# Fitting a nanobody to a helical patch on an Undibacterium protein

A surface that mixes hydrocarbon with charged and polar groups poses an awkward problem: a binder must cover the greasy parts without stranding the polar ones away from water. The largely helical site considered here, on the phospholipid transport system transporter-binding protein from Undibacterium, is such a surface.

Target sequence: MYTVTGELSHDNANAVVAAGLSAIAAGQSAFDLSALTKIDSSAVAVMIAWQRQAIQKGVQLQFSGYSASLLSLLALYGLNEQFQLHTPERH

Starting nanobody (VHH): QVQLVETGGGLVQPGGSLRLSCTASGFTLSGEILTWYRQAPGKQRELVAVIEDEGNGPNYTDSVRGRFTISRDNTKNMVYLQMNSLKPEDTAVYYCNVISDNSWGQGTQVTVSS

Co-folded model of the target and the binder:
């Protein structure tokens, strides 16, 4: 399981993308988002980048520990069904 | 090393259209995930549109879906944002960006005012 840390924001998106791509290349497919300290709309682009590389490697990514705010962002962009998410623990 | 230059902004009436262009230098856009962001006064910069080089079609924030179209021209190393049916709430500085590189240009101002 790969734990994503730090900020997932437009100021830091490229670093977060690169770290996740390295984890996918190392064979990790379970991403834990619970340690993220800040999330903005750039999270959408970051997750698309990870998913594209995972698809190229034939890997299905699973995401856990995400906030209600992230779910709302994904829905805003019509992506709430594009990713494998653990069943939300609220709503 | 990577440079992004946004152009095409301006003053437009509600219901009008603008086409933004972004020219990239220092790298090639082929294979990259390209984005348009915007930042209105006093607000956080927000993702407006994202386009992959291959795979799924473009994605848009809900408030612009059906009105804005992101496109790319890899041969010209450019990305575009066609903005139709513009509203006052679209007033912002618009930025293009490449997700793999955290370079930001100066942006281009779009002002929608009656």
């Amino acid at each position: 399981m790969y734990t994503v840390t730090g900020e997932l924001s437009h100021d830091n998106a490229n670093a977060v993308v690169a770290a996740g791509l390295s984890a996918i290349a190392a064979g990790q497919s379970a991403f834990d988002l619970s340690a993220l300290t800040k999330i903005d709309s750039s999270a959408v682009a970051v997750m698309i980048a990870w998913q594209r590389q995972a698809i190229q490697k034939g890997v299905q990514l699973q995401f856990s520990g995400y906030s209600a705010s992230l779910l709302s962002l994904l829905a805003l962009y019509g992506l709430n069904e594009q990713f494998q998410l653990h069943t939300p623990e609220r709503h | 090393q990577v440079q992004l230059v946004e152009t095409g902004g301006g003053l437009v009436q509600p219901g009008g259209s603008l086409r933004l262009s972004c020219t990239a230098s220092g790298f090639t856009l082929s294979g990259e995930i390209l984005t348009w962001y915007r930042q209105a006064p006093g607000k956080q910069r927000e993702l407006v549109a994202v386009i992959e080089d291959e795979g799924n079609g473009p994605n848009y924030t809900d408030s612009v879906r059906g009105r804005f179209t992101i496109s790319r021209d890899n041969t010209k190393n450019m990305v575009y944002l066609q903005m139709n049916s513009l509203k006052p709430e679209d007033t912002a500085v618009y930025y293009c960006n490449v997700i793999s590189d955290n370079s930001w240009g100066q942006g281009t101002q779009v002002t929608v005012s009656s």

All structures and effects on binding described here come from computation rather than experiment. Residues are numbered sequentially along each chain, not by an antibody scheme. Each candidate is built on the running best and compared with it, with mutations in the binder's variable loops, CDR1, CDR2 and CDR3.

## p.Asp101Asn

With p.Asp101Asn applied, predicted binding to the target strengthens. This CDR3 residue only grazes target Asn14, before and after. Swapping a carboxylate for an amide keeps the shape but removes a negative charge, which may make the loop cheaper to bring near the target. No new contact explains the gain. The candidate becomes the running best.

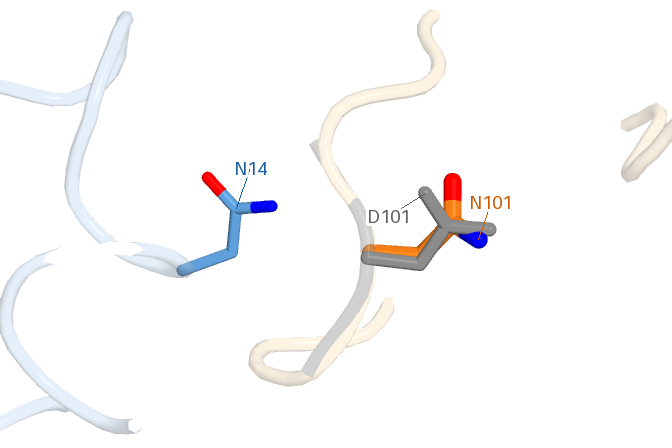
Binder p.Asp101Asn beside target Asn14, with the old side chain gray, the new one orange and the target blue. Each close-up shows one of several predicted models, with close polar atoms joined by dashes; the discussion ignores those that don't recur across predictions.

## p.Gly31Asp, p.Ser100Tyr and p.Asn102Leu

Together, p.Gly31Asp, p.Ser100Tyr and p.Asn102Leu are predicted to be highly detrimental to binding. In the running best, CDR1 Gly31 hydrogen-bonds through its backbone to target Arg52, while CDR3 Ser100 brushes target Asn14 and binder Asn102 rests against it. The candidate cannot be placed reliably. Lost glycine flexibility or added CDR3 bulk could be responsible, and the set is dropped.

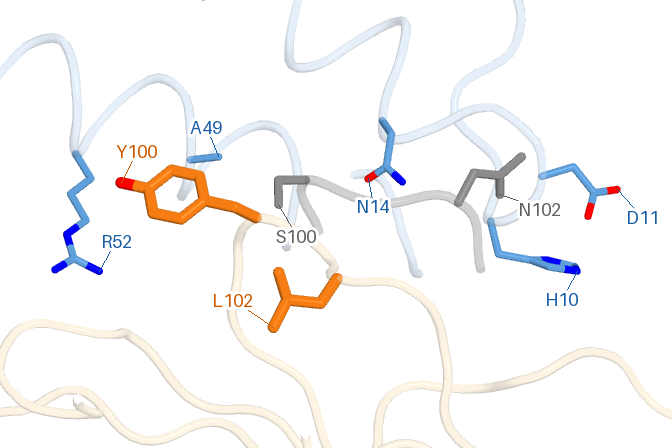
Binder p.Ser100Tyr and p.Asn102Leu with target His10, Asp11, Asn14, Ala49 and Arg52.

## p.Ile99Asp, p.Asn101Thr and p.Asn102Tyr

Combining p.Ile99Asp, p.Asn101Thr and p.Asn102Tyr greatly weakens modelled binding. In CDR3, Ile99 ordinarily lies against target Val17 and Ala45, with both asparagines near target Asn14. No dependable arrangement emerges for the candidate, which is discarded. Aspartate plausibly suits that nonpolar patch poorly, since it would shed water without gaining a partner, but the other mutations may contribute.

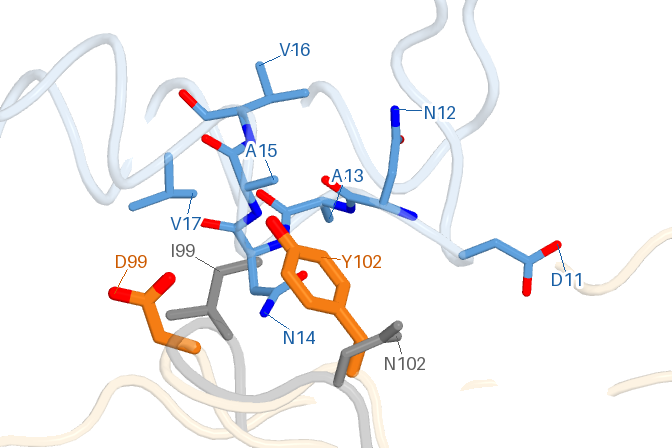
Binder p.Ile99Asp and p.Asn102Tyr laid onto the earlier design's pose, near target Asp11, Asn14 and Val17.

## p.Ser100Asp

The p.Ser100Asp variant shows reduced predicted binding. Either side chain makes only glancing contact with target Asn14. Elsewhere, binder Tyr37 gains a hydrogen bond to target Ser42 and binder Ile99 reaches target Val46, so the contacts do not explain the loss. As at neighbouring position 101, negative charge may be unwelcome. Ser100 stays.

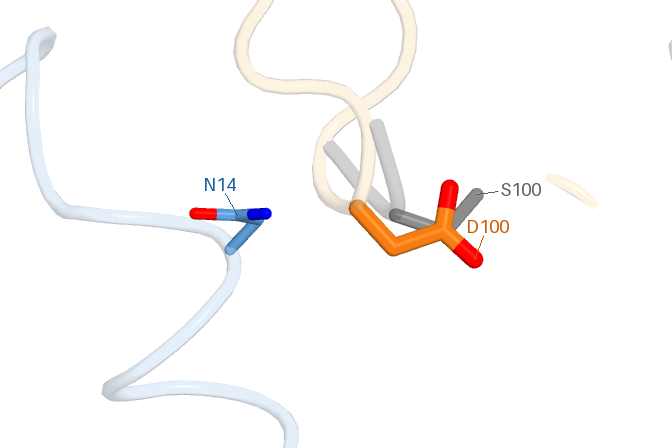
Binder p.Ser100Asp beside target Asn14.

## p.Glu54Val

In this model, p.Glu54Val appears to leave the binder about as good at binding as before. Neither glutamate nor valine at this CDR2 position keeps a steady contact with the target, which probably explains why trading charge for hydrocarbon matters so little. The running best keeps Glu54.

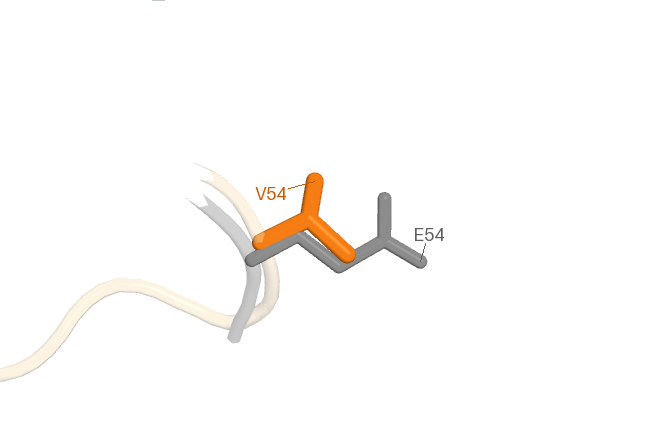
Binder p.Glu54Val, with no target residue close enough to draw.

## p.Asp53Thr

When p.Asp53Thr is applied, binding is expected to remain essentially unchanged. Asp53 in CDR2 has no lasting partner on the target, and the neutral, branched threonine merely skims target Arg52. So light a touch seems to add little, and the mutation is not adopted from this candidate.

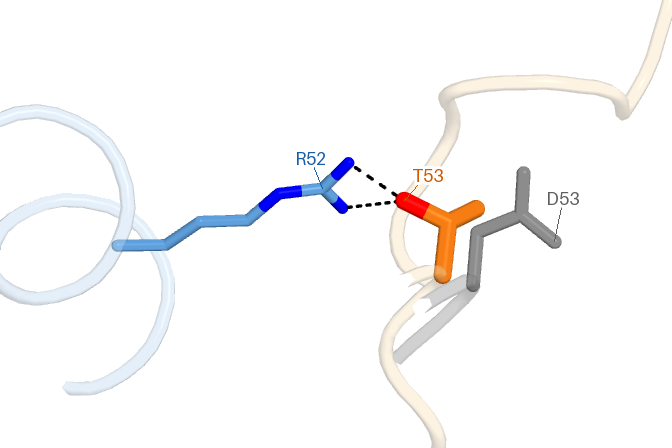
Binder p.Asp53Thr near target Arg52.

## p.Asp53Thr, p.Asn59Ile and p.Ile99Leu

Relative to the running best, p.Asp53Thr, p.Asn59Ile and p.Ile99Leu together are predicted to be highly beneficial for binding. In CDR2, Asn59 leans on target Leu79, whereas Ile59 also meets target Ile48 and Tyr77, bringing hydrocarbon to a hydrophobic cluster. In CDR3, Leu99 covers target Val17 and Ala45 as isoleucine does, but branches farther from the backbone. Binder Thr53 makes no steady contact.

The surroundings shift too. Binder Glu52 gains a salt bridge with target Arg52, binder Gly31 loses its hydrogen bond to that arginine, and binder Ile33 gives up contact with target Ile48 and Arg52.

Broader nonpolar packing and the new charge pair are plausible reasons for the gain. Although p.Asp53Thr alone changes little, the credit cannot be assigned to any single mutation. All three join Asn101 in the new running best.

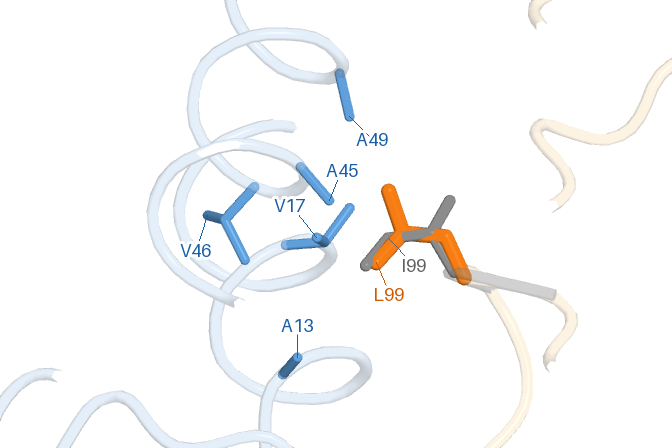
Binder p.Ile99Leu among target Ala13, Val17, Ala45, Val46 and Ala49.

## p.Glu52Asp, p.Leu99Val and p.Asn102Asp

Introducing p.Glu52Asp, p.Leu99Val and p.Asn102Asp sharply weakens computed binding. The candidate has no trustworthy placement, so only the old contacts offer clues. Shorter side chains may fail to reach from binder position 52 to target Arg52, or from position 99 to target Val17 and Ala45. Binder Asn102 hydrogen-bonds to the backbone of target Asp11, and aspartate would put like charges close together there. None is kept.

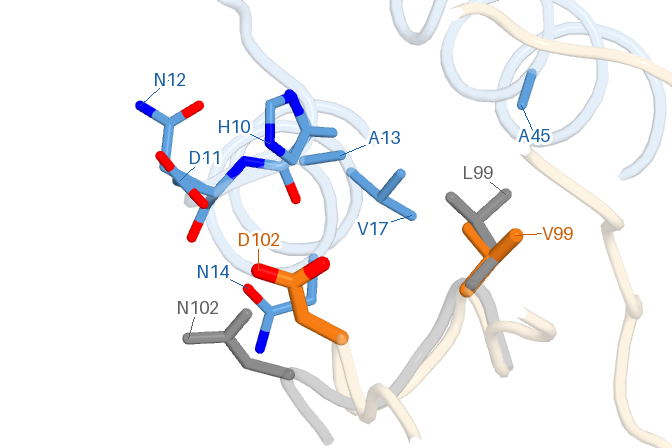
Binder p.Leu99Val and p.Asn102Asp overlaid on the earlier design's pose, near target Asp11, Asn14, Val17 and Ala45.

## p.Leu99Ala

The p.Leu99Ala variant shows greatly reduced predicted binding. Leucine bridges target Val17 and Ala45, and with alanine the complex can no longer be modelled with confidence. This lone mutation isolates position 99 and suggests that being nonpolar is not enough: a methyl group is probably too small to cover the patch. Leu99 stays.

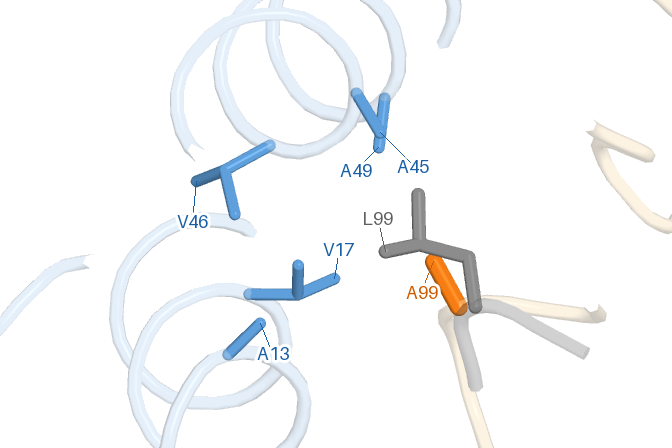
Binder p.Leu99Ala with target Ala13, Val17, Ala45, Val46 and Ala49.

## p.Leu99Asn

In this model, p.Leu99Asn appears to leave the binder far worse at binding. Leucine's packing against target Val17 and Ala45 gives way to faint contact with target Asn14 and Val17. Asparagine branches much as leucine does, but ends in a polar amide, so the patch seems to need hydrophobic character as well as reach. The running best is unchanged.

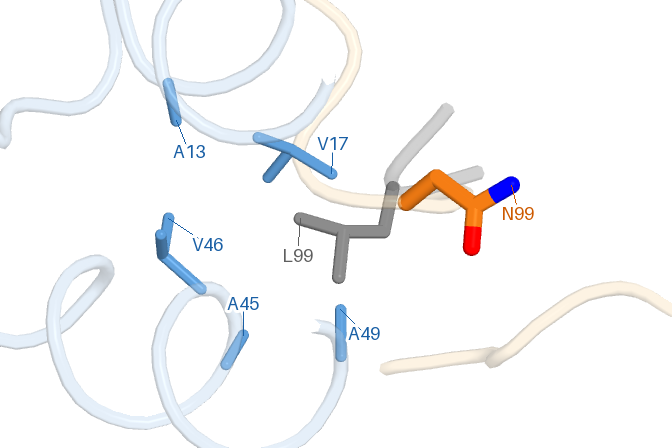
Binder p.Leu99Asn with target Ala13, Val17, Ala45, Val46 and Ala49.

## p.Glu52Lys, p.Ser100Val and p.Asn101Phe

When p.Glu52Lys, p.Ser100Val and p.Asn101Phe are applied, binding is expected to weaken severely. Binder Glu52 lies against target Ile48 and pairs with target Arg52, so lysine could turn attraction into repulsion. The CDR3 mutations put greasy groups where polar ones brush target Asn14. With the candidate's position uncertain and the mutations made together, these costs cannot be separated. The set is dropped.

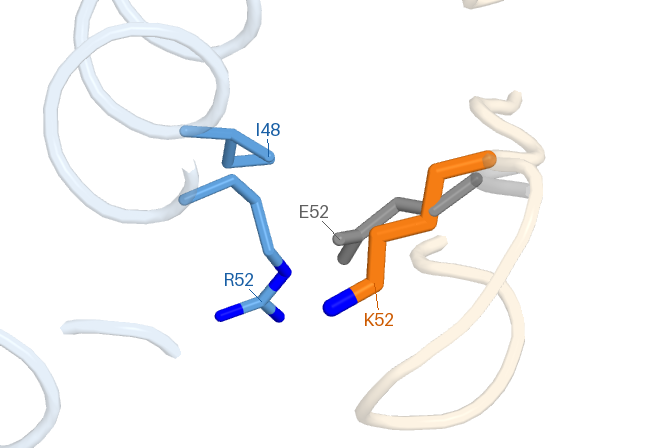
Binder p.Glu52Lys laid onto the earlier design's pose, beside target Ile48 and Arg52.

## p.Thr35Ser, p.Asn56Pro and p.Leu99Ser

The combination of p.Thr35Ser, p.Asn56Pro and p.Leu99Ser is predicted to be very damaging to binding. Beforehand, CDR1 Thr35 grazes target Ala45, and CDR2 Asn56 grazes target Arg52 and Gln82. Afterwards, no reliable complex emerges. Small, polar serine probably cannot replace Leu99 against target Val17 and Ala45, and proline may also distort CDR2. The running best stands.

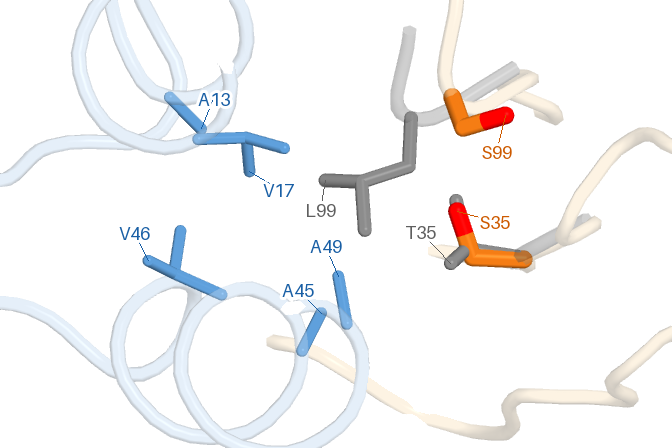
Binder p.Leu99Ser and p.Thr35Ser overlaid on the earlier design's pose, near target Val17, Ala45 and Val46.

## p.Glu52Met, p.Leu99His and p.Asn102Ser

Making p.Glu52Met, p.Leu99His and p.Asn102Ser together greatly weakens predicted binding. The new contacts are uncertain, but each mutation threatens an old one. Methionine cannot form a salt bridge with target Arg52, histidine brings a polar ring to target Val17 and Ala45, and serine may fall short of the backbone of target Asp11. None is carried forward.

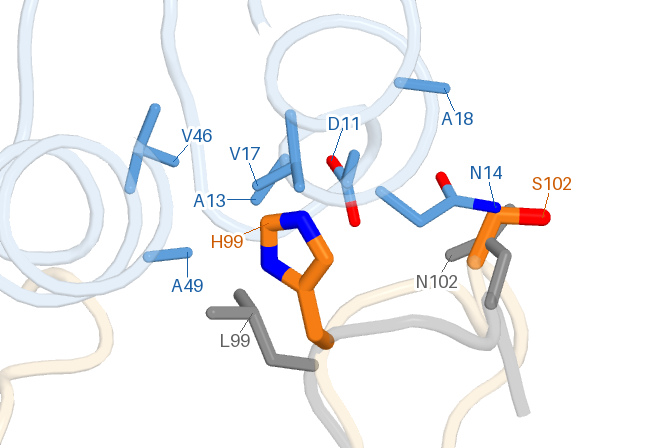
Binder p.Leu99His and p.Asn102Ser laid onto the earlier design's pose, near target Asp11, Asn14 and Val17.

## p.Ile33Lys, p.Glu52Asp and p.Asn56Gly

The variant carrying p.Ile33Lys, p.Glu52Asp and p.Asn56Gly shows much lower computed binding, and how it would sit is unclear. Lysine introduces charge where CDR1 Ile33 meets the methyl group of target Ala49. In CDR2, aspartate shortens the reach toward target Arg52, while glycine removes light contacts with target Arg52 and Gln82 and may loosen the loop. Any of these could matter, and the candidate is set aside.

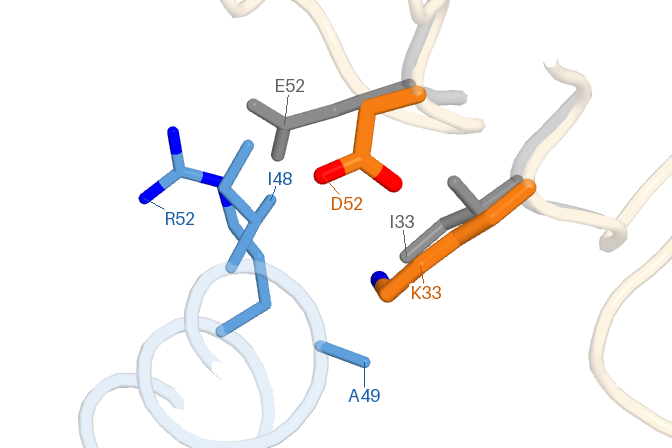
Binder p.Ile33Lys and p.Glu52Asp overlaid on the earlier design's pose, with target Ile48, Ala49 and Arg52.

## p.Val50Tyr, p.Ile59Ala and p.Ser100Ile

In this model, p.Val50Tyr, p.Ile59Ala and p.Ser100Ile appear to leave binding far weaker, with no convincing placement. Tyrosine may crowd the spot where CDR2 Val50 meets target Ile48, while alanine removes most of the hydrocarbon that binder Ile59 presents to target Ile48, Tyr77 and Leu79. Ile100 adds bulk near target Asn14. The individual effects are unresolved, and none is retained.

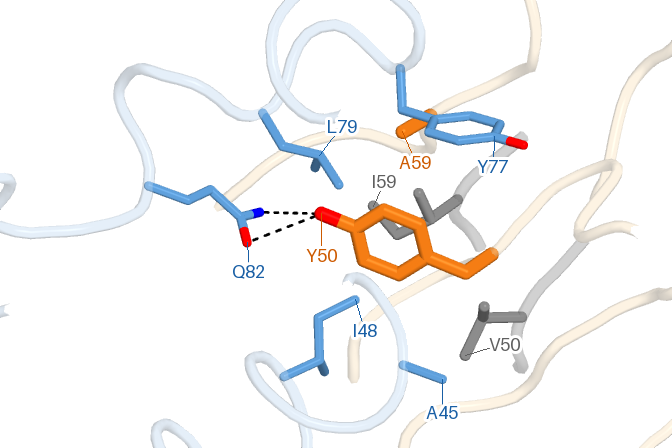
Binder p.Val50Tyr and p.Ile59Ala with target Ala45, Ile48, Tyr77, Leu79 and Gln82.

## p.Asn101Thr

With p.Asn101Thr applied, predicted binding stays about the same. Threonine, like asparagine, only skims target Asn14. Their similar showing fits the idea that the earlier gain at this CDR3 position comes from removing aspartate's charge, with no special need for an amide. Asn101 stays.

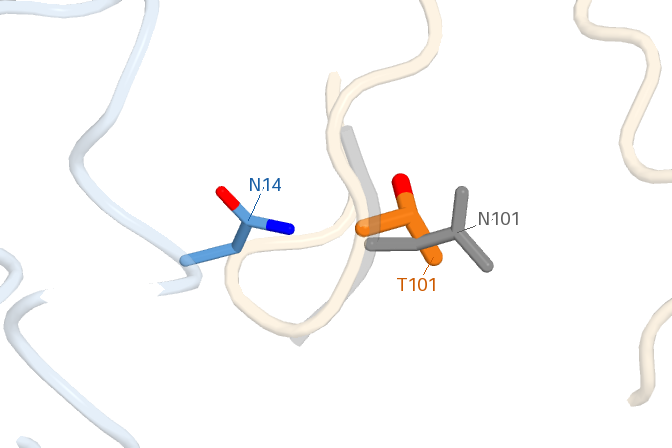
Binder p.Asn101Thr beside target Asn14.

## p.Glu52Arg, p.Asn56Ser and p.Asn101Asp

Relative to the running best, p.Glu52Arg, p.Asn56Ser and p.Asn101Asp are expected to be strongly detrimental to binding. The candidate's geometry is unresolved, but an arginine replacing binder Glu52 could repel target Arg52. Asp101 restores the less favored charge near target Asn14, and Ser56 alters a marginal contact with target Arg52 and Gln82. The set is dropped.

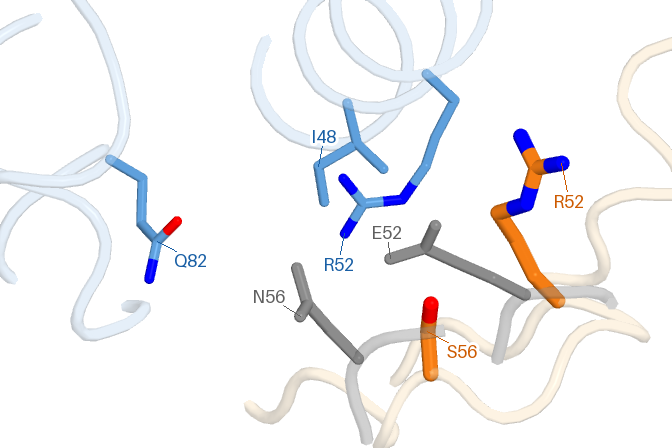
Binder p.Glu52Arg and p.Asn56Ser laid onto the earlier design's pose, with target Ile48, Arg52 and Gln82.

## What the predictions favor

The overall best design carries p.Asp53Thr, p.Asn59Ile, p.Ile99Leu and p.Asp101Asn. It is predicted to bind far better than the start, and its interface is modelled with confidence.

Final sequence: QVQLVETGGGLVQPGGSLRLSCTASGFTLSGEILTWYRQAPGKQRELVAVIETEGNGPIYTDSVRGRFTISRDNTKNMVYLQMNSLKPEDTAVYYCNVLSNNSWGQGTQVTVSS

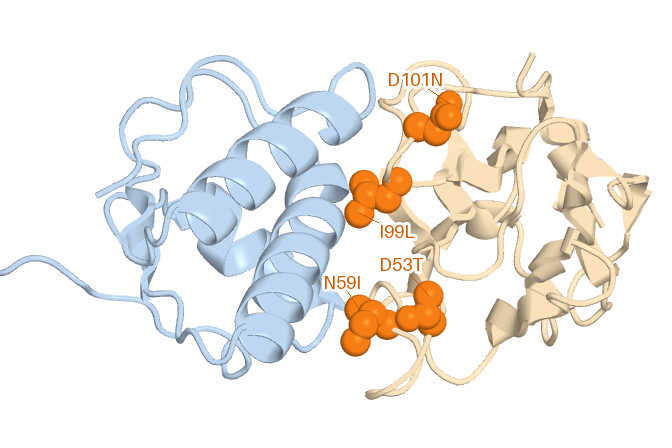
The whole final complex, with the target pale blue, the binder pale orange and side chains that differ from the start as orange spheres.

Much of the modelled interface belongs to the binder's framework, which no candidate alters. Its Tyr37, Arg45 and Trp104 gather around target His10, and its Leu47 lies against target Ser41, Val44 and Tyr77. Binder Thr61, Asp62 and Arg65 engage the stretch at target Leu76 and Tyr77.

In the loops, the clearest preference is for a sizeable aliphatic side chain, such as leucine, at binder position 99, facing target Val17 and Ala45. Evidence from combined mutations also favors hydrophobic Ile59 against target Ile48, Tyr77 and Leu79, and the long, acidic Glu52 opposite target Arg52. With the same caveat, it supports keeping the binder's nonpolar Ile33 and Val50, and the amide of Asn102 by the backbone of target Asp11. Binder positions 100 and 101 suit small, neutral polar residues, while 53 and 54 tolerate the mutations tried.

The predictions argue against small or polar residues at binder position 99 and aspartate at 100 or 101. More tentatively, they argue against shortening Glu52, or removing or reversing its charge.